# Building a nanobody around a loop arginine

An arginine sits on a surface loop of this target, close to two glutamates on a neighbouring helix. A binder that reaches it has to satisfy a positive charge without crowding negative ones. The target is an HD domain-containing protein from Saprospiraceae, and the binder is a nanobody, a small single-domain antibody fragment. Both the complexes and the judgements on binding came from computer predictions, not laboratory measurements.

Target sequence: MNTSQRIWTPSEMLLNSISNDSNTIALYIRPESVLEQTIVQDKYWQEGAFWGEPRPGHPEGKVIYHIHEVLQNVEKATKNAKLRQQLRLVTILHDTFKYLEEQTRPRTDWSKHHAIYALNFAKKHITDQAVLDVIELHDDAYYAWCADCAGNKDKSEELLNKLRQRLGDNLQLYYLFFKCDTQTGDKYQSPVAWFEQIMADEITITDF

Starting nanobody: EVQLVESGGGLVQAGGSLRLSCVASGIGLGDQSVAWYRQPPGNERDWVATIGFDGQSDADSVKGRFTVSRDNAKNTLYLQMNSLEPEDTATYYCWDEVFYIWGQGTLVTVSS

Co-folded model of the target and the binder:
Amino acid sequence: MNTSQRIWTPSEMLLNSISNDSNTIALYIRPESVLEQTIVQDKYWQEGAFWGEPRPGHPEGKVIYHIHEVLQNVEKATKNAKLRQQLRLVTILHDTFKYLEEQTRPRTDWSKHHAIYALNFAKKHITDQAVLDVIELHDDAYYAWCADCAGNKDKSEELLNKLRQRLGDNLQLYYLFFKCDTQTGDKYQSPVAWFEQIMADEITITDF
Amino acid sequence: EVQLVESGGGLVQAGGSLRLSCVASGIGLGDQSVAWYRQPPGNERDWVATIGFDGQSDADSVKGRFTVSRDNAKNTLYLQMNSLEPEDTATYYCWDEVFYIWGQGTLVTVSS
Repeated sequence: MNTSQRIWTPSEMLLNSISNDSNTIALYIRPESVLEQTIVQDKYWQEGAFWGEPRPGHPEGKVIYHIHEVLQNVEKATKNAKLRQQLRLVTILHDTFKYLEEQTRPRTDWSKHHAIYALNFAKKHITDQAVLDVIELHDDAYYAWCADCAGNKDKSEELLNKLRQRLGDNLQLYYLFFKCDTQTGDKYQSPVAWFEQIMADEITITDF
Repeated sequence: EVQLVESGGGLVQAGGSLRLSCVASGIGLGDQSVAWYRQPPGNERDWVATIGFDGQSDADSVKGRFTVSRDNAKNTLYLQMNSLEPEDTATYYCWDEVFYIWGQGTLVTVSS
């Protein structure tokens, strides 16, 4: 993976806000539609995409580098054109508003979760309810695993049932995204393995 | 089973330092958001500090004096408390922002 354009200084950011951002977006995202291009040209999206420092779960740092890793997994996950486009949209948006969650800490209620900031942004551009639901719920499978590990079986089942009810036939789209997202950085793989076991009768398990 | 267990509290003189630990068991803390809160005697729990996505966020009352850190190998969150004041006297708690699980708490008493 080529990271030659990761260097930013305050003066470079000021001088290069249009040109270098566009080059980095072209390199790491490669927008494929007018919709994708509209999203990545938005200044608030770009602020989020270029935000972030290396940290546990995200040694790659900036959100745009995480998005790139997930997009590489999307290429492995499916050859279906519609699923691929849906996965790309979720990927481009799902974590891009973490900077807003960070600015509004402590997270005292769920409206301050980055998934909700992402949903509110996505609603302005996207009418595909499957994509919107996956964006909103994208961390819920991980949280269900965490609740199960904590011995809180009732909370885990509540979250899984929410996913079933909200997603219906789109549970497969959600699963593919969850796996694409989890197979990045230095993340634990146990949540996806657990999800595959629990949901085995409801999803098509896909190796990639 | 997942648990959060705080330790390291005790009696310390004003101006002193203390390091609190929060050990998680059953899961890794690497991509969890965990916060420190404190409850002064007779009062509500107040937010102290969080390791967030981009480093430390903290309350104004502790800014510059308290530092949060994480040791992933030990699955432990730390709160380094420096320049302690009597007003820092409280029971200190770990809080998991995902599970909504509290630790048992550890008492810090700062005397003059």

Residues are numbered sequentially along each chain.

## Arg105 and the starting interface

The loop arginine is Arg105, and its acidic neighbours are Glu101 and Glu102. In the starting model, the binder's Glu97, in CDR3, formed a salt bridge with Arg105 but also lay near Glu101, a like charge. Beside it, binder Val98 packed against target Tyr143, and binder Phe99 against Cys146, Ala147 and Ala150.

CDR2 covered another patch. Binder Phe53 lay against target Trp51, Lys98 and Glu101, while binder Asp54 sat near Glu53 of the target, again like charges. In CDR1, binder Asp31 and Gln32 both hydrogen-bonded to target Tyr142.

## Tyr142, Trp51 and the helix at Cys146

The first mutant carried D31F in CDR1 and F53Y in CDR2. Together they were predicted to be neutral, so the working design stayed as it was. Asp31 had hydrogen-bonded to target Tyr142, whereas Phe31 found no steady partner. Tyr53 kept the packing on Trp51, Lys98 and Glu101, and added hydrogen bonds to Glu101 and His114. A polar gain in CDR2 may have offset the polar loss in CDR1, though the pair was not separated.

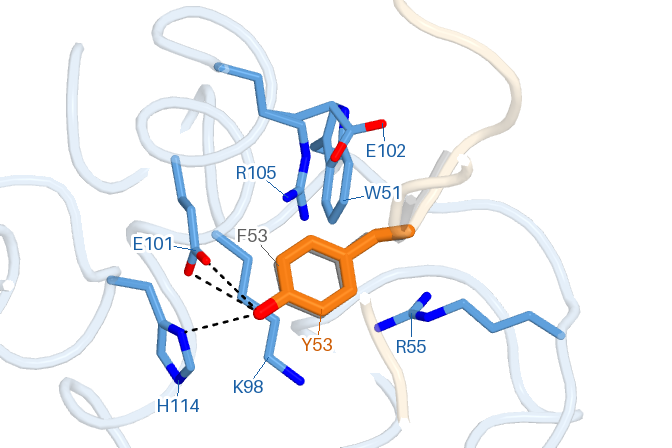
F53Y beside target residues Trp51, Lys98, Glu101 and His114, with the old side chain in gray, the new one in orange and the target's residues in blue. The close-ups each come from a single predicted structure, whose polar contacts are dashed; the text follows the consensus of the predictions, so the two can differ.

The next mutant combined G28W and S33P in CDR1 with S57I in CDR2. Predicted binding was stronger, and all three mutations entered the working design. Gly28 had barely met target Tyr188; Trp28 packed on Trp145, Cys146 and Tyr188, and its backbone paired with that of Cys146. Pro33 exchanged a hydrogen bond to Arg105 for packing against it, and Ile57 reached Glu102 as well as Arg105. The larger nonpolar surface probably helped, but the model does not divide the credit among the three.

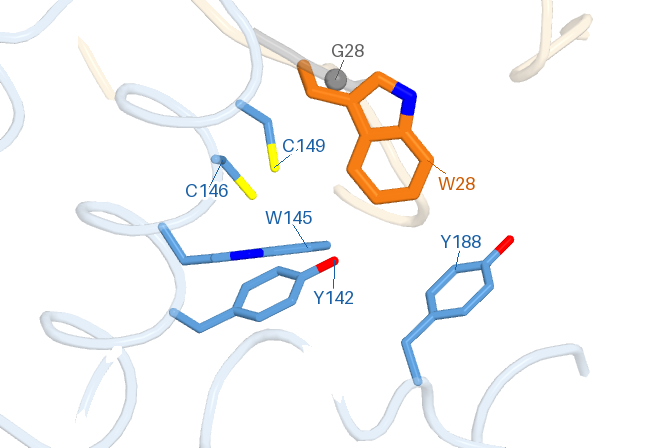
G28W beside target residues Trp145, Cys146 and Tyr188.

G55R in CDR2 and V98I in CDR3 came next. This pair was predicted to be advantageous, and both mutations were carried forward. The contacts offer little explanation. The binder's new Arg55 made only marginal contact with target Glu102, as Gly55 had, and Ile98 packed on Tyr143 just as Val98 did. Some neighbouring contacts even disappeared, including Trp28's packing on Tyr188. An arginine near an acidic helix is at least reasonable on charge.

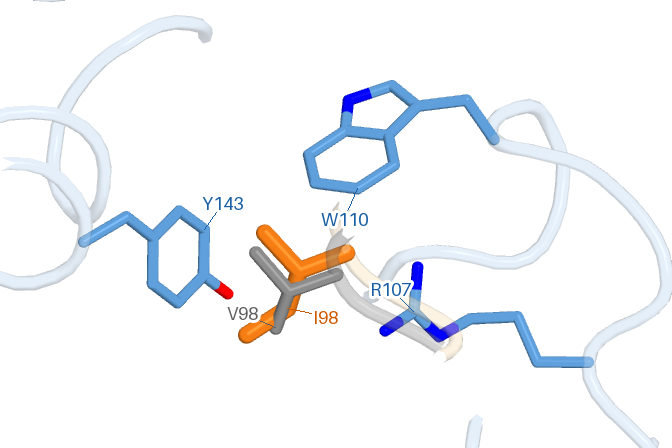
V98I beside target residues Arg107, Trp110 and Tyr143.

## Trp51 and the acidic helix

F53I and I57D, both in CDR2, were tested together against this updated design. Computed binding went down, and neither was kept. Phe53 had packed on target Trp51, Lys98, Glu101 and Glu102, with a backbone hydrogen bond to Glu102; Ile53 held no steady contact. Asp57 replaced a nonpolar side chain with a negative charge near Glu102. The binder also shifted in the model. Lost aromatic packing and added charge repulsion are both plausible causes, and this mutant cannot rank them.

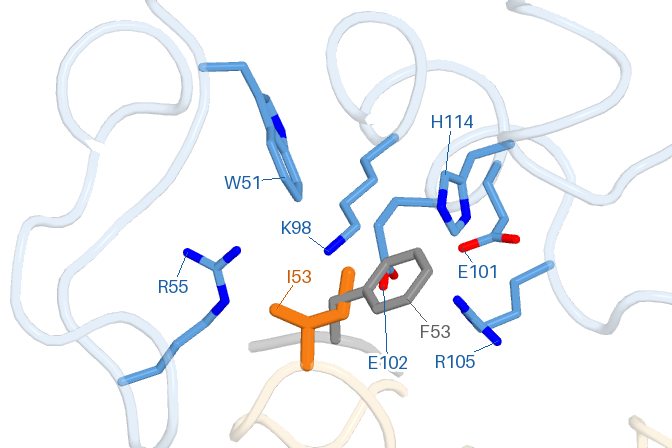
F53I beside target residues Trp51, Lys98, Glu101 and Glu102.

F53I then appeared with a different partner, E97R in CDR3. The combination was predicted to be severely damaging, and the working design was unchanged. Before the mutations, Glu97 formed salt bridges with both Arg105 and Arg107 of the target and made a backbone hydrogen bond to Arg107. The prediction no longer settled on a reliable placement for the binder, so the new contacts cannot be read. Reversing the charge at position 97 would set arginine against two arginines, a likely contributor to the drop.

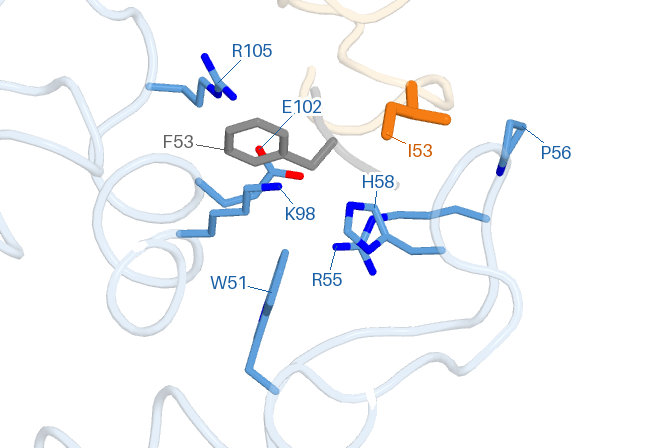
F53I beside target residues Trp51, Lys98 and Glu102.

## From Trp145 to Leu159

The following mutant paired W28V in CDR1 with I98V in CDR3. Predicted binding was weaker, and the working design kept Trp28 and Ile98. Val28 preserved the backbone pairing with target Cys146 and packed on Cys149, but lost the tryptophan's packing on Trp145 and Cys146. Val98 still packed on Tyr143. The smaller side chain at position 28 is the clearer structural loss, although both positions changed.

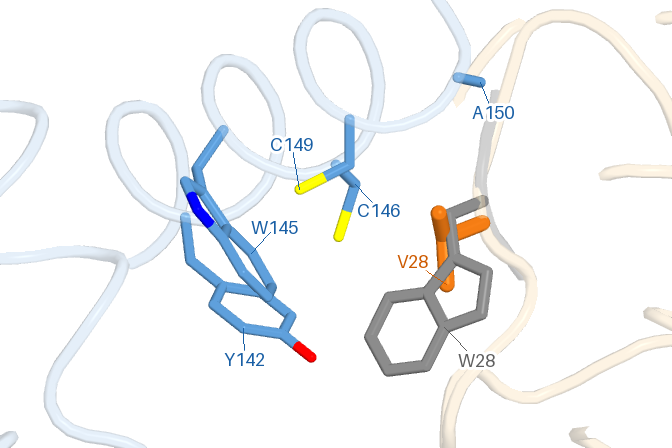
W28V beside target residues Trp145, Cys146 and Cys149.

G52K in CDR2 was joined with F99N in CDR3. The result was a large predicted loss, so both were set aside. In the working design, Gly52 lay at the edge of Glu102 and Arg105, while Phe99 now packed on target Lys155 and Leu159. No dependable binding pose emerged for the mutant. Asparagine is smaller and more polar than phenylalanine, so it probably suits Leu159 less well, but the lysine's share remains unknown.

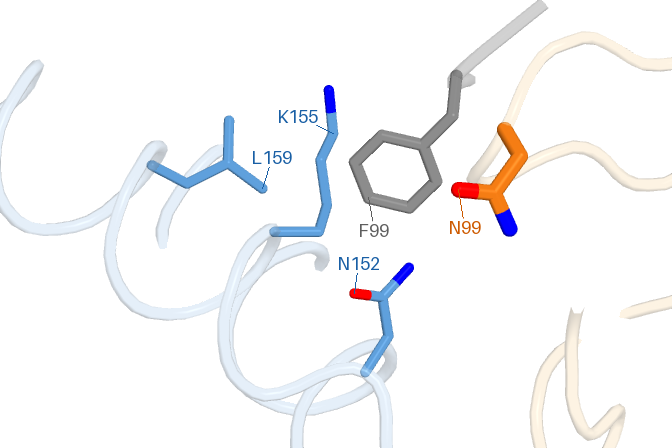
F99N beside target residues Asn152, Lys155 and Leu159.

## Around Arg105 and its neighbours

One mutant carried three mutations, W28F in CDR1, R55N in CDR2 and E97D in CDR3. Computed binding fell sharply, and none was adopted. Locally, much survived: Phe28 still packed on target Trp145 and Cys146 and also met Tyr188, while Asp97 kept the salt bridges to Arg105 and Arg107. Asn55 only grazed target Glu53. Elsewhere, Phe53 lost its packing on Glu102, and Ile57 lost its packing on Arg105. These contacts do not account for so large a drop.

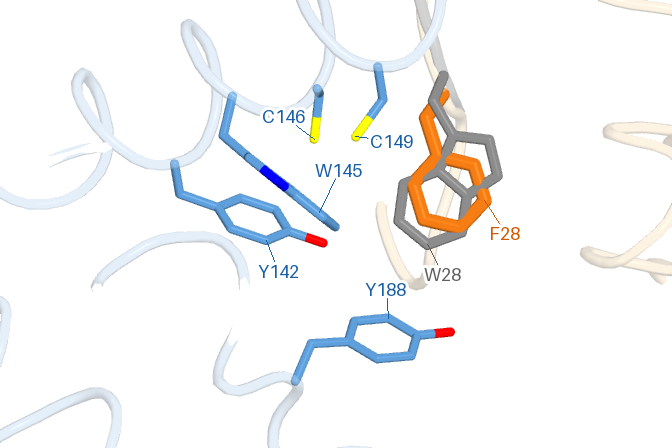
W28F beside target residues Trp145, Cys146 and Tyr188.

D54G in CDR2 was then combined with F99N in CDR3. This mutant was predicted to be strongly damaging and did not replace the working design. Asp54 had packed on the target's Arg55 while lying near Glu102, a mixed electrostatic setting. Phe99 had its packing on Lys155 and Leu159. Again the prediction gave no trustworthy pose. The loss of aromatic surface at position 99 may matter, but this mutant too had a second change.

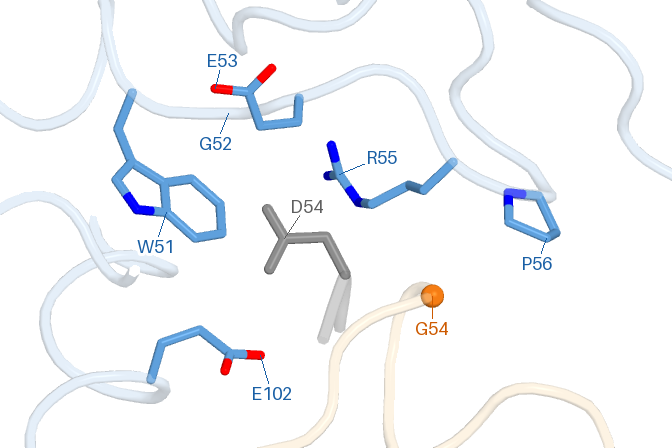
D54G beside target residues Trp51, Glu53, Arg55 and Glu102.

Next came G52Y and D54N in CDR2, with E97D in CDR3. Predicted binding was far weaker, and the working design stood. Tyr52 gained a hydrogen bond to target Glu102, and Asp97 retained its salt bridges to Arg105 and Arg107. Asn54 had no steady contact. Meanwhile, Phe53 lost its packing on Trp51 and Lys98, and Thr50 lost its packing on Arg105. A bulky tyrosine in place of glycine may have disturbed this patch, at a cost greater than one new hydrogen bond could repay.

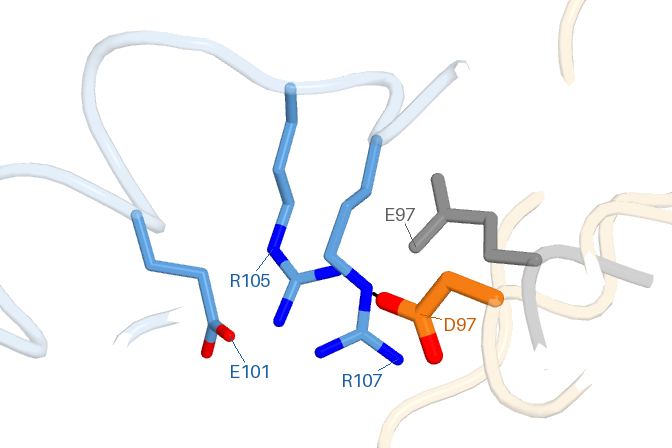
E97D beside target residues Glu101, Arg105 and Arg107.

## Between Trp51 and Tyr142

F53S and R55Q changed two CDR2 positions at once. They were predicted to be highly damaging, and the binder's Phe53 and Arg55 remained. Ser53 packed only on target Pro56, giving up Trp51, Lys98, Glu101 and Glu102 along with the backbone hydrogen bond to Glu102. Gln55 had no steady contact. Trp28 also lost its packing on Cys146. Serine's small, polar side chain is a poor substitute for an aromatic one here, which probably explains part of the result.

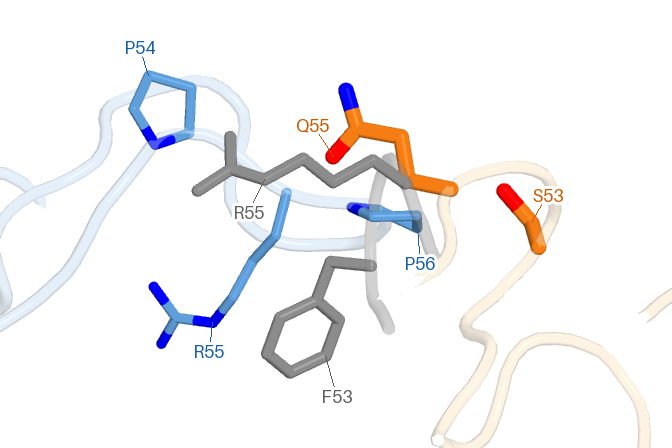
F53S and R55Q beside target residues Pro54, Arg55 and Pro56.

G26E in CDR1 was paired with D54W in CDR2. Computed binding went down, so neither mutation advanced. Gly26 had made a backbone hydrogen bond to target Asn152; Glu26 lost it and made only slight contact with Ala150. Trp54, by contrast, packed on Trp51, Glu53 and Arg55 of the target. The added aromatic packing evidently did not rescue the mutant as a whole, and the lost hydrogen bond is one possible reason.

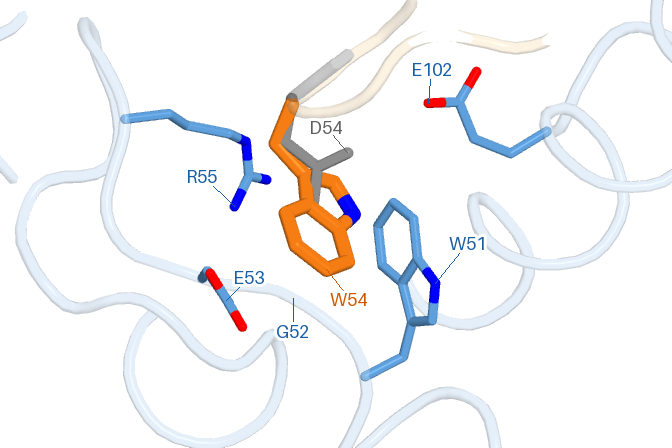
D54W beside target residues Trp51, Glu53, Arg55 and Glu102.

The next mutant carried Q32Y in CDR1, F53D in CDR2 and I98L in CDR3. Predicted binding was much weaker, and the working design did not change. Beforehand, Gln32 packed on target Tyr142, Phe53 covered Trp51 and its neighbours, and Ile98 packed on Tyr143. The mutant had no reliable predicted pose from which to read replacements. Aspartate at position 53 would trade aromatic surface for a negative charge near Glu101 and Glu102, a likely source of trouble, though the other two changes were not isolated.

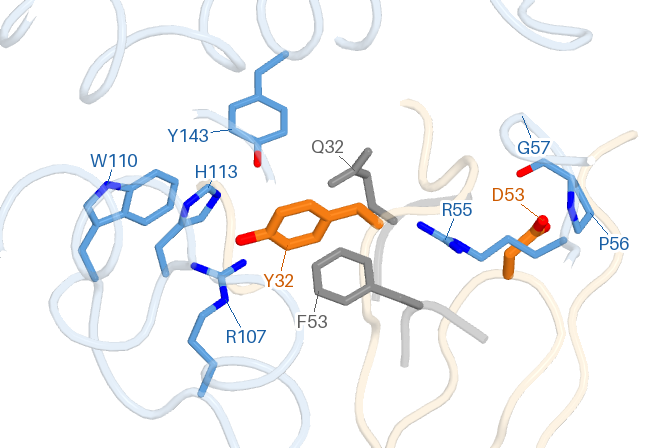
F53D and Q32Y beside target residues Arg55, Pro56, Arg107 and Tyr143.

Q32L in CDR1 and D54S in CDR2 were tried together. The pair was predicted to be advantageous, and both became part of the working design. Leu32 packed on Tyr143 as well as Tyr142. Ser54 formed a backbone hydrogen bond to Glu102, where Asp54 had brought a like charge. Around them, Trp28 packed on Tyr188 again, and Asp31 hydrogen-bonded to Tyr142. More nonpolar contact and less repulsion would both fit the gain.

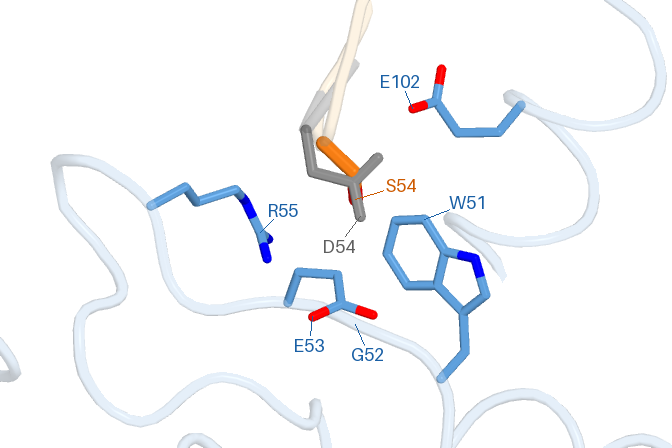
D54S beside target residues Trp51, Glu53, Arg55 and Glu102.

G30D and D31F altered adjacent CDR1 positions. Predicted binding was weaker, and the working design kept Gly30 and Asp31. Asp30 took up a hydrogen bond to target Tyr142, while Phe31 packed on Pro56. Trp28, however, lost its packing on Trp145 and Tyr188 and gained only Cys149. The disturbed tryptophan contacts may explain the loss better than the hydrogen bond to Tyr142, which was still present in a new form.

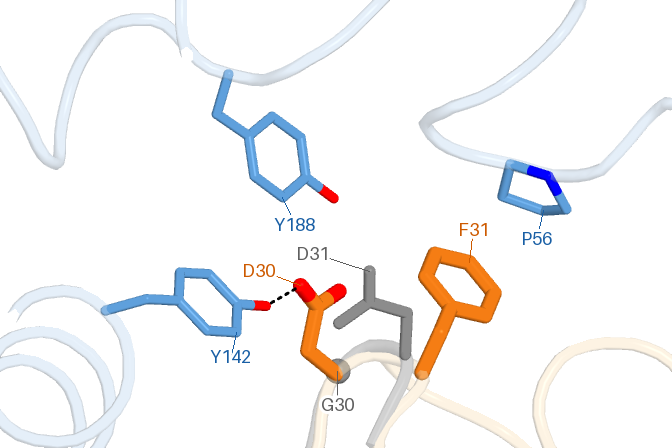
D31F and G30D beside target residues Pro56, Tyr142 and Tyr188.

The overall best was therefore the design carrying G28W, Q32L, S33P, D54S, G55R, S57I and V98I. Its predicted binding was far stronger than the starting nanobody's, with a confidently modelled interface.

Final design: EVQLVESGGGLVQAGGSLRLSCVASGIWLGDLPVAWYRQPPGNERDWVATIGFSRQIDADSVKGRFTVSRDNAKNTLYLQMNSLEPEDTATYYCWDEIFYIWGQGTLVTVSS

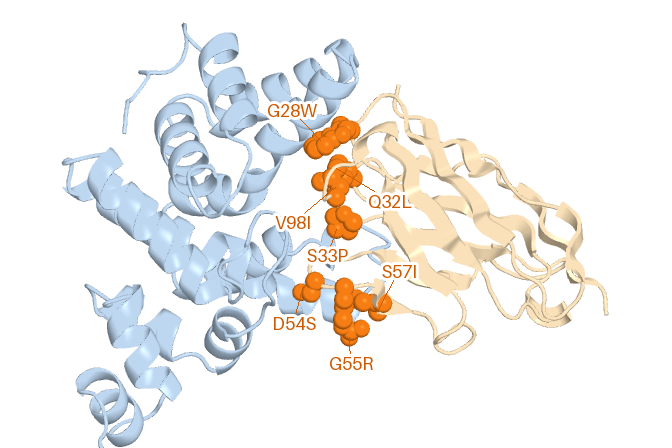
The whole final complex, with the target in pale blue, the binder in pale orange and the side chains that differ from the start shown as orange spheres.

## What this target wants from a binder

The predictions favor a broad aromatic and nonpolar surface, with a negative charge placed precisely at the arginines. Binder position 53 wants an aromatic ring against target Trp51 and Lys98. Tyrosine was neutral alongside D31F, while mutants with isoleucine, serine or aspartate all fared worse. Position 28 favors tryptophan against Trp145 and Cys146; valine and phenylalanine appeared only in weaker combinations.

At position 97, glutamate is the safest choice facing Arg105 and Arg107. Aspartate kept the salt bridges but appeared in two much weaker mutants, so a matching charge may not be enough. Phenylalanine at position 99 looks valuable beside Lys155 and Leu159, since both mutants with asparagine there fell sharply, each with another mutation.

Around Tyr142 and Tyr143, leucine at position 32 and isoleucine at position 98 are favored, with aspartate at position 31 able to hydrogen-bond to Tyr142. Near Glu102, the predictions favor serine at position 54 and isoleucine at position 57, and give reason to avoid extra negative charge. Small glycines also deserve care: position 26 offers a backbone hydrogen bond to Asn152, and both bulky replacements at position 52 came in much weaker mutants. Arginine at position 55 belongs to the best design, but its slight contacts leave its role uncertain. Since nearly every lesson comes from combined mutations, single changes would be the natural way to test them.